Target, a thioesterase family protein from Desulfobacteraceae: MPLENTPFTQSIDIRFADTDANGHVFFANYLTYFDTAFLKYLDHISCSFDWFIQNNMNFYYVEACSQYKSALTYGDEILVSVTISKFGRTSFTIAFEGKHATSGRLAATGHIVAVVVDKATEAPVEIPEAFKIATRIAHQS

Starting nanobody binder, numbered sequentially: QVQLVETGGGLVQPGGSLRLSCTASGFAYSKYLHTWYRQAPGKQRELVAVILKDESDTNYTDSVRGRFTISRDNTKNMVYLQMNSLKPEDTAVYYCNVGDPNSWGQGTQVTVSS

Co-folded model of the target and the binder:
Amino acid sequence: MPLENTPFTQSIDIRFADTDANGHVFFANYLTYFDTAFLKYLDHISCSFDWFIQNNMNFYYVEACSQYKSALTYGDEILVSVTISKFGRTSFTIAFEGKHATSGRLAATGHIVAVVVDKATEAPVEIPEAFKIATRIAHQS
Amino acid sequence: QVQLVETGGGLVQPGGSLRLSCTASGFAYSKYLHTWYRQAPGKQRELVAVILKDESDTNYTDSVRGRFTISRDNTKNMVYLQMNSLKPEDTAVYYCNVGDPNSWGQGTQVTVSS
């Protein structure tokens, strides 16, 4: 049996500006780390944000959720793992796991739901089969 | 707009081979996925093959797996489909595409006939 696939992972440095009065990453900034990692994931699978735009598509986030497990602070590095956990007809769910890079300590988990739309009309459109295949290829690598 | 031009089609006997070429305008497309689709008379257009920016990252529809090979040359902005062991059911107009369901070239006709 082949080994389990390792999900795409993006490293992000925690900036001083990301922290709040408690000296820890302000809770909302975990969503920006998730977004950053997702956009890098799209580049990785050859379906960049620009690829959507060039194909007369766009996507909008319609749900975002984070669960906070442990704090991060300025000078830390977060490793954000990205997978596509679910496909609907016009929407997909992106699952995230953020870990402290050096210790492996779980800092946050979460998900985002995105809807694919026609760029001009903004009406939901069916997710391209090519995109689904690209995510499948990336999952196996 | 993206312009993709397909060439290399023709008439071939069953068991024969053809190599299709796709010329992509725009250097930026070397980082996108590329696809081949085909459409037989009276049928819906179907995905045949996909290749990511890493040339080893490919996938095929089951009916062509092991017979067709998608490849790319990013220095020339070219994408290819090598079609071996051709069958009459492979007869179709073949299109290359970057995944845009609304942007298709003229395609190239492949006819497999005895």

All structures and binding outcomes here are computed predictions, not measurements.

## Mutant 1

Problem: Does Y32T/T35I/L52F weaken or strengthen association with the target?

Solution: It greatly weakens predicted association. In the starting template, binder Tyr32 hydrogen-bonds to target Asp50, and binder Leu52 lies against target Ile45, Ser46, Ala134 and Ile137. The mutant has no reliable placement, leaving the cause open.

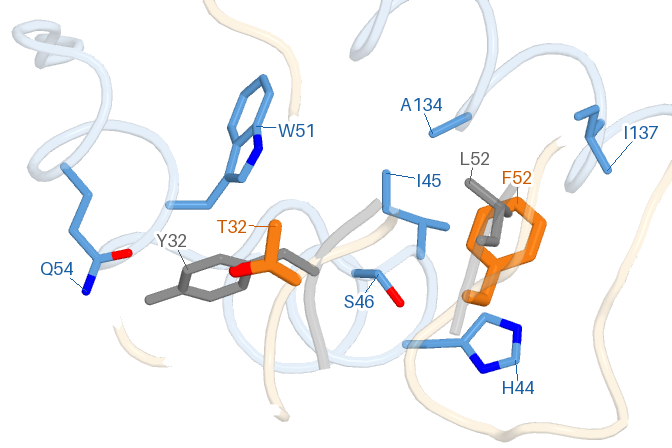
Binder substitutions L52F/Y32T appear near target Trp51 and Ile137, with old side chains gray, new ones orange and target residues blue. In every panel, a dashed line is a polar contact in that particular model; the text follows the consensus of the predictions, so the two can differ.

## Mutant 2

Problem: Is there any binding benefit from L33I/L52F?

Solution: None; it is a large predicted liability. Binder Ile33 keeps leucine's contacts, including a backbone hydrogen bond with target Ser46, while binder Phe52 trades target Ile45 for His139. The ring may fit poorly, though neither substitution is tested alone.

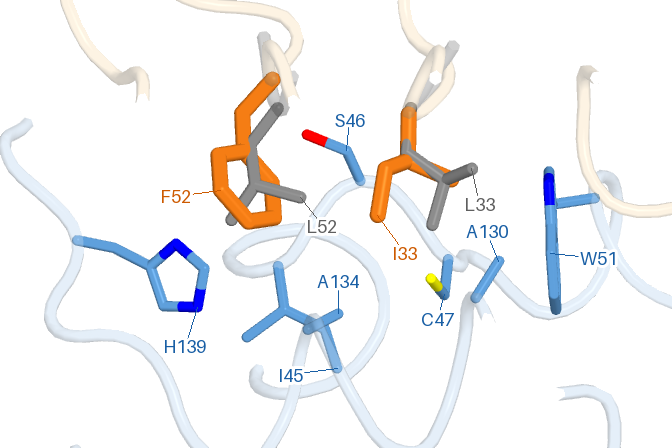
L33I/L52F is shown beside target Ile45, Ser46 and Trp51.

## Mutant 3

Problem: L33F/D57Y/V98Y would impair recognition of the target. True?

Solution: True, predicted recognition suffers severely, and no dependable complex emerges. The template's Leu33 and Val98 both contact target Trp51, so two added rings might crowd that area.

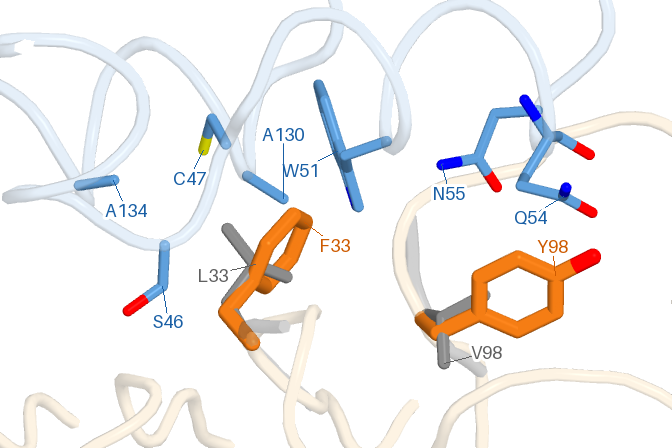
L33F/V98Y is overlaid on the template's pose near target Trp51 and Asn55.

## Mutant 4

Problem: Does Y32L/P101S loosen or tighten binding?

Solution: It tightens predicted binding and becomes the template. Binder Leu32 retains contact with target Trp51 but gives up Asp50 and Gln54. Binder Ser101 gains packing and a backbone hydrogen bond with target Asn55. Replacing proline frees a backbone NH, which may help, though either substitution could be responsible.

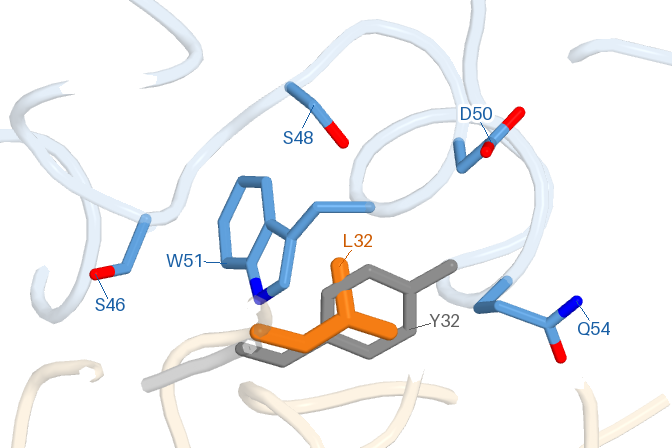
Y32L appears beside target Asp50, Trp51 and Gln54.

## Mutant 5

Problem: Does binding gain anything from L32T/D54K/N102D?

Solution: No, predicted binding declines. The smaller, more polar binder Thr32 only grazes target Trp51, suggesting a loss of useful hydrophobic packing. Binder positions 54 and 102 also lose faint contacts with target His139 and Asn56, respectively.

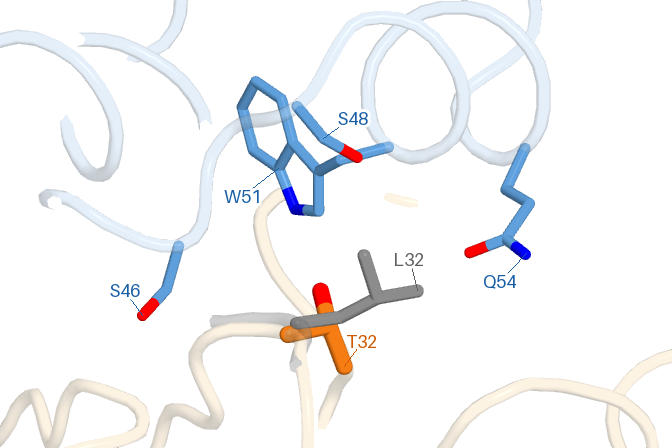
L32T is shown near target Ser46 and Trp51.

## Mutant 6

Problem: V50Q/K53W/S103K would harm recognition. Is that so?

Solution: Yes, modelled recognition falls sharply, with no trustworthy placement. The template's Val50 rests on target Ile133, and its Lys53 hydrogen-bonds to the backbone of target Asp43. Polar glutamine and bulky tryptophan may suit those roles poorly.

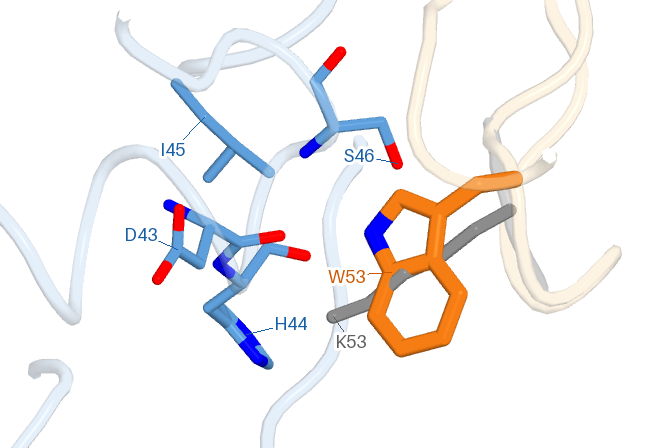
K53W is overlaid on the template's pose beside target Asp43 and His44.

## Mutant 7

Problem: Is association weaker or stronger with L32Q/D57Y/N59M?

Solution: It is predicted to be far weaker, and the binding geometry is uncertain. The template's Asp57 hydrogen-bonds to both the backbone and side chain of target His139, which tyrosine may be unable to reproduce. Binder Leu32 and Asn59, replaced alongside it, contact target Trp51 and Ile133, respectively.

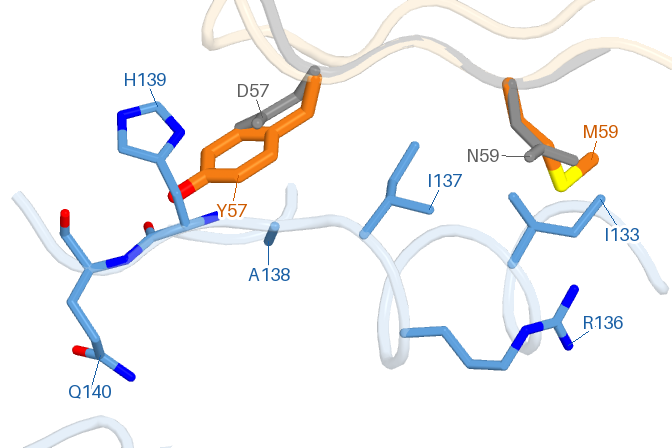
D57Y/N59M is superimposed on the template's pose near target Ile133 and His139.

## Mutant 8

Problem: Does L32S/D57S/S101Q offer any binding advantage?

Solution: None; the computed penalty is large. Binder Ser57 loses the hydrogen bonds to target His139, binder Gln101 loses its hold on target Asn55, and binder Ser32 scarcely reaches target Trp51. Each loss could contribute.

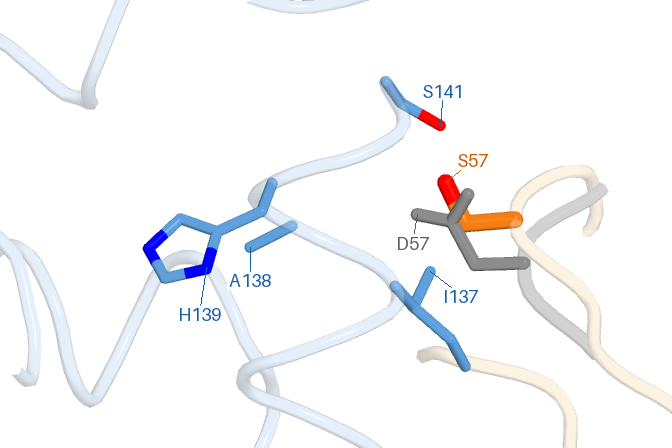
D57S appears near target Ile137, His139 and Ser141.

## Mutant 9

Problem: A28P/Y29F/D100N would impair recognition. True?

Solution: Not true; predicted recognition improves, and this becomes the template. Binder Asn100 keeps its backbone bond to target Asn55 and adds packing against Pro128. Removing a negative charge near target Glu129 may help. Binder Pro28 and Phe29 make little or no contact but could influence loop shape. Binder Gly99 also takes over from Val98 in bonding to target Asn55.

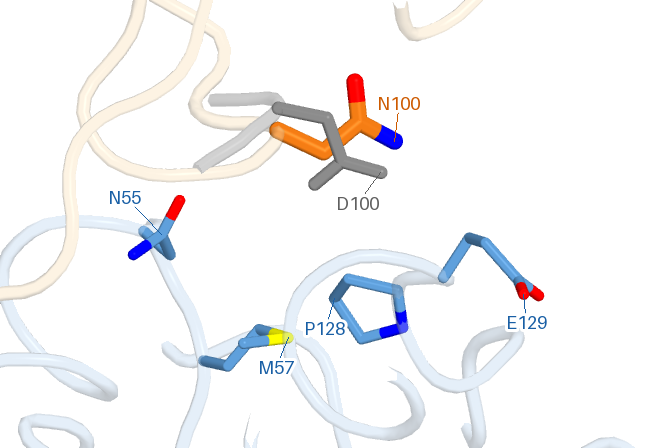
D100N is shown with target Asn55, Pro128 and Glu129.

## Mutant 10

Problem: Does F27Y/L33F/L52I weaken or strengthen association?

Solution: It weakens modelled association drastically, leaving no credible placement. The template's Leu33 nestles among target Ser46, Cys47, Trp51 and Ala130, while its Leu52 meets target Ala134 and Ile137. Both replacements remain hydrophobic, so shape may matter, although binder position 27, beside target Gln54, also changes.

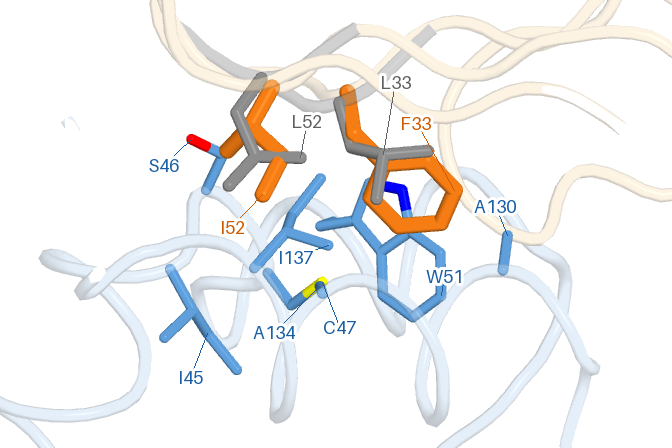
L33F/L52I is laid onto the template's pose near target Trp51 and Ala134.

## Mutant 11

Problem: Is there any benefit from V50Y/L52F?

Solution: None; it is a major predicted liability, without a reliable complex. The template's Val50 and Leu52 cover target Ile133, Ala134 and Ile137, a helix face that may leave too little room there for aromatic rings.

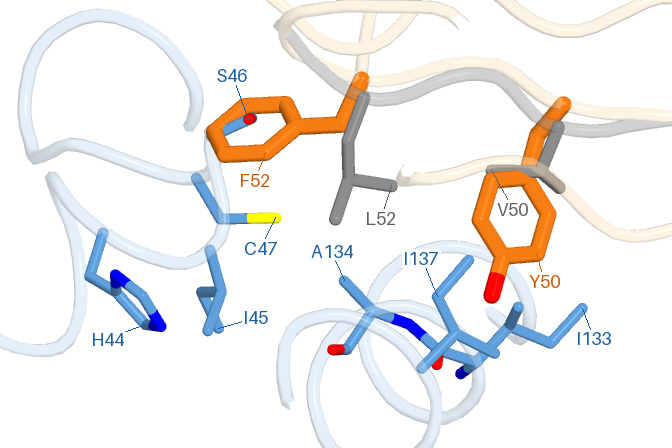
V50Y/L52F is overlaid on the template's pose beside target Ile133 and Ile137.

## Mutant 12

Problem: F27L/T58P would hinder recognition. True or false?

Solution: True, computed recognition is much poorer. Binder Leu27 still meets target Gln54, and binder Pro58 loses only a glancing contact with target Ile137. Proline may distort the neighbouring backbone, since binder Leu52 and Lys53 lose contact with target Ala138 and His44, respectively.

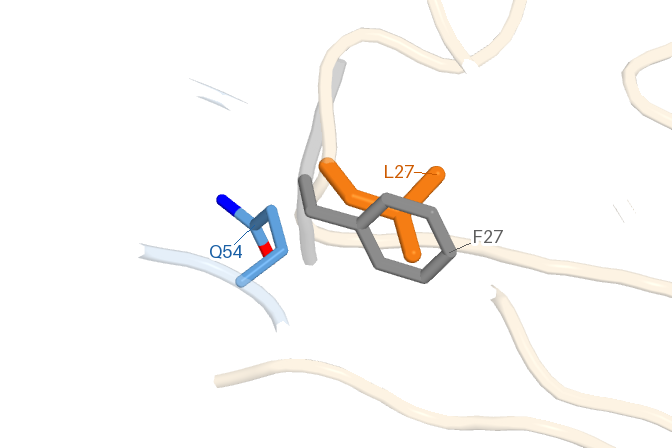
F27L appears beside target Gln54.

## Mutant 13

Problem: Does G26S/N59W/S103N loosen or tighten binding?

Solution: It tightens predicted binding and becomes the template. Binder Trp59 contacts target Ile133 and Ile137 as asparagine does, but its broad ring plausibly covers them better. Binder Asp57 also regains packing against target His139. Binder Ser26 and Asn103 make no lasting contact, though indirect contributions remain possible.

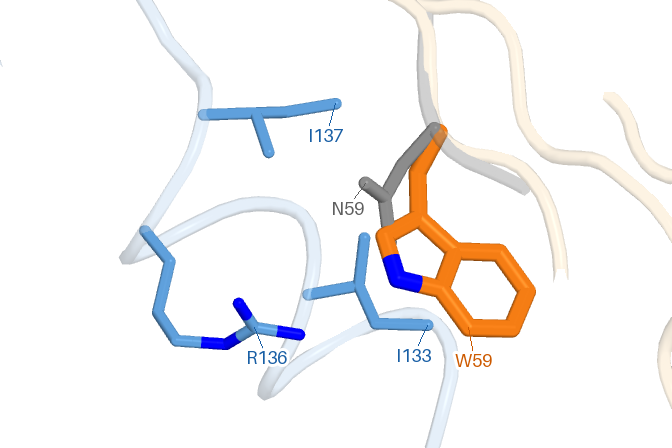
N59W is shown with target Ile133, Arg136 and Ile137.

## Mutant 14

Problem: Does binding profit from F27L/P28L/G99L?

Solution: No, predicted binding drops steeply. Binder Leu28 keeps contact with target Asp50, and binder Leu99 presses against target Trp51 and Asn55. However, binder positions 99, 100 and 101 all lose their backbone bonds to target Asn55. Glycine may permit a loop shape that leucine cannot adopt.

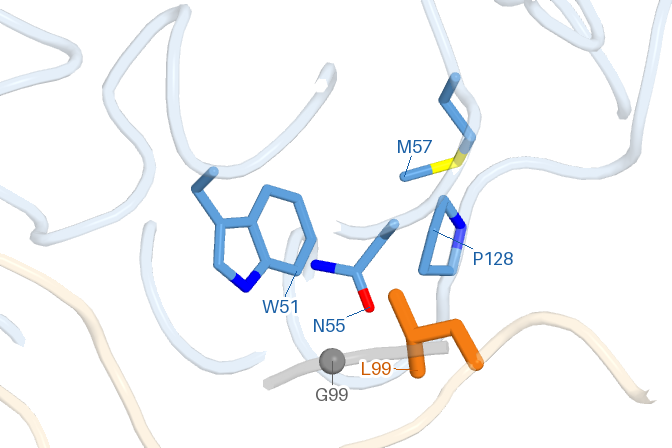
G99L appears near target Trp51 and Asn55, with the template laid onto the mutant's pose.

## Mutant 15

Problem: F27H/V50P would impair recognition. True?

Solution: True, recognition is expected to suffer badly, and no convincing placement emerges. The template's Phe27 only brushes target Gln54, whereas its Val50 sits against target Ile133. Proline may disrupt the strand supporting that contact.

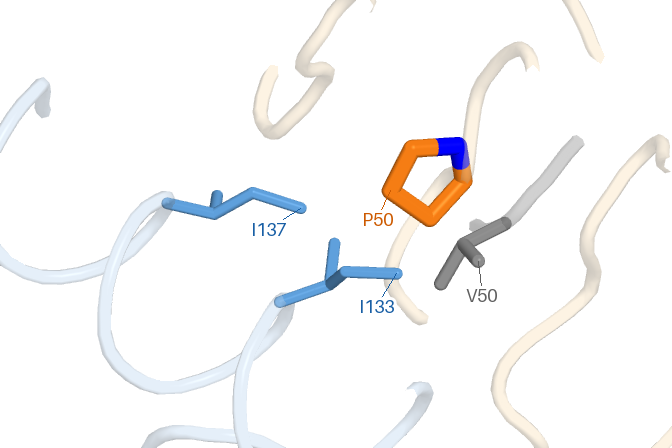
V50P is shown near target Ile133 and Ile137.

## Mutant 16

Problem: Does W59I/G99K weaken or strengthen association?

Solution: It greatly weakens predicted association, and the complex is unresolved. Isoleucine offers less surface than binder Trp59 for target Ile133 and Ile137. Lysine, like leucine, may disturb the backbone bond between binder Gly99 and target Asn55.

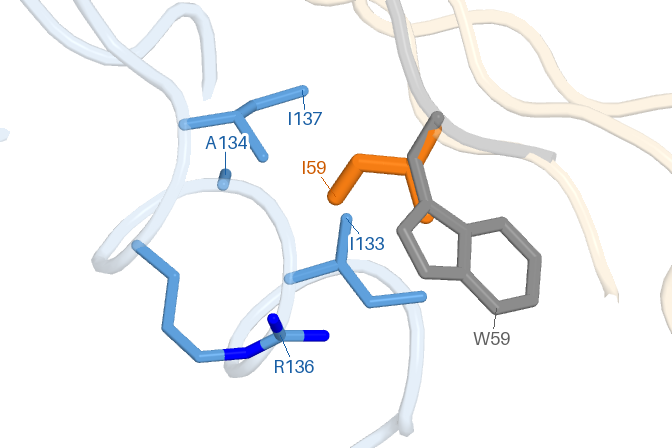
W59I is superimposed on the template's pose beside target Ile133 and Ile137.

## What the predictions favor

The best design is mutant 13, which carries G26S/A28P/Y29F/Y32L/N59W/D100N/P101S/S103N and is predicted to bind far better than the starting nanobody.

Final sequence: QVQLVETGGGLVQPGGSLRLSCTASSFPFSKLLHTWYRQAPGKQRELVAVILKDESDTWYTDSVRGRFTISRDNTKNMVYLQMNSLKPEDTAVYYCNVGNSNNWGQGTQVTVSS

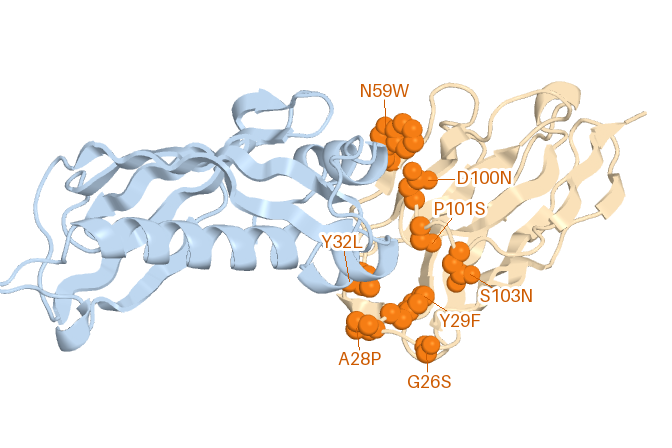
The final complex shows the target in pale blue and the binder in pale orange, with side chains that differ from the start as orange spheres.

The predictions favor hydrophobic side chains of particular shapes: binder Leu32 and Leu33 against target Trp51, and binder Val50, Leu52 and Trp59 along the target helix bearing Ile133 and Ile137.

Around this core, they favor polar anchors, with binder Lys53 bonding to the backbone of target Asp43 and binder Asp57 to target His139. Binder Gly99, Asn100 and Ser101 present their backbone to target Asn55.

They disfavor mutants with aromatic or beta-branched replacements at binder positions 33 and 52, threonine, serine or glutamine at 32, proline at 58, or loss of Val50, Lys53, Asp57 or Gly99. Because the substitutions always come in groups, each single-position preference remains an inference.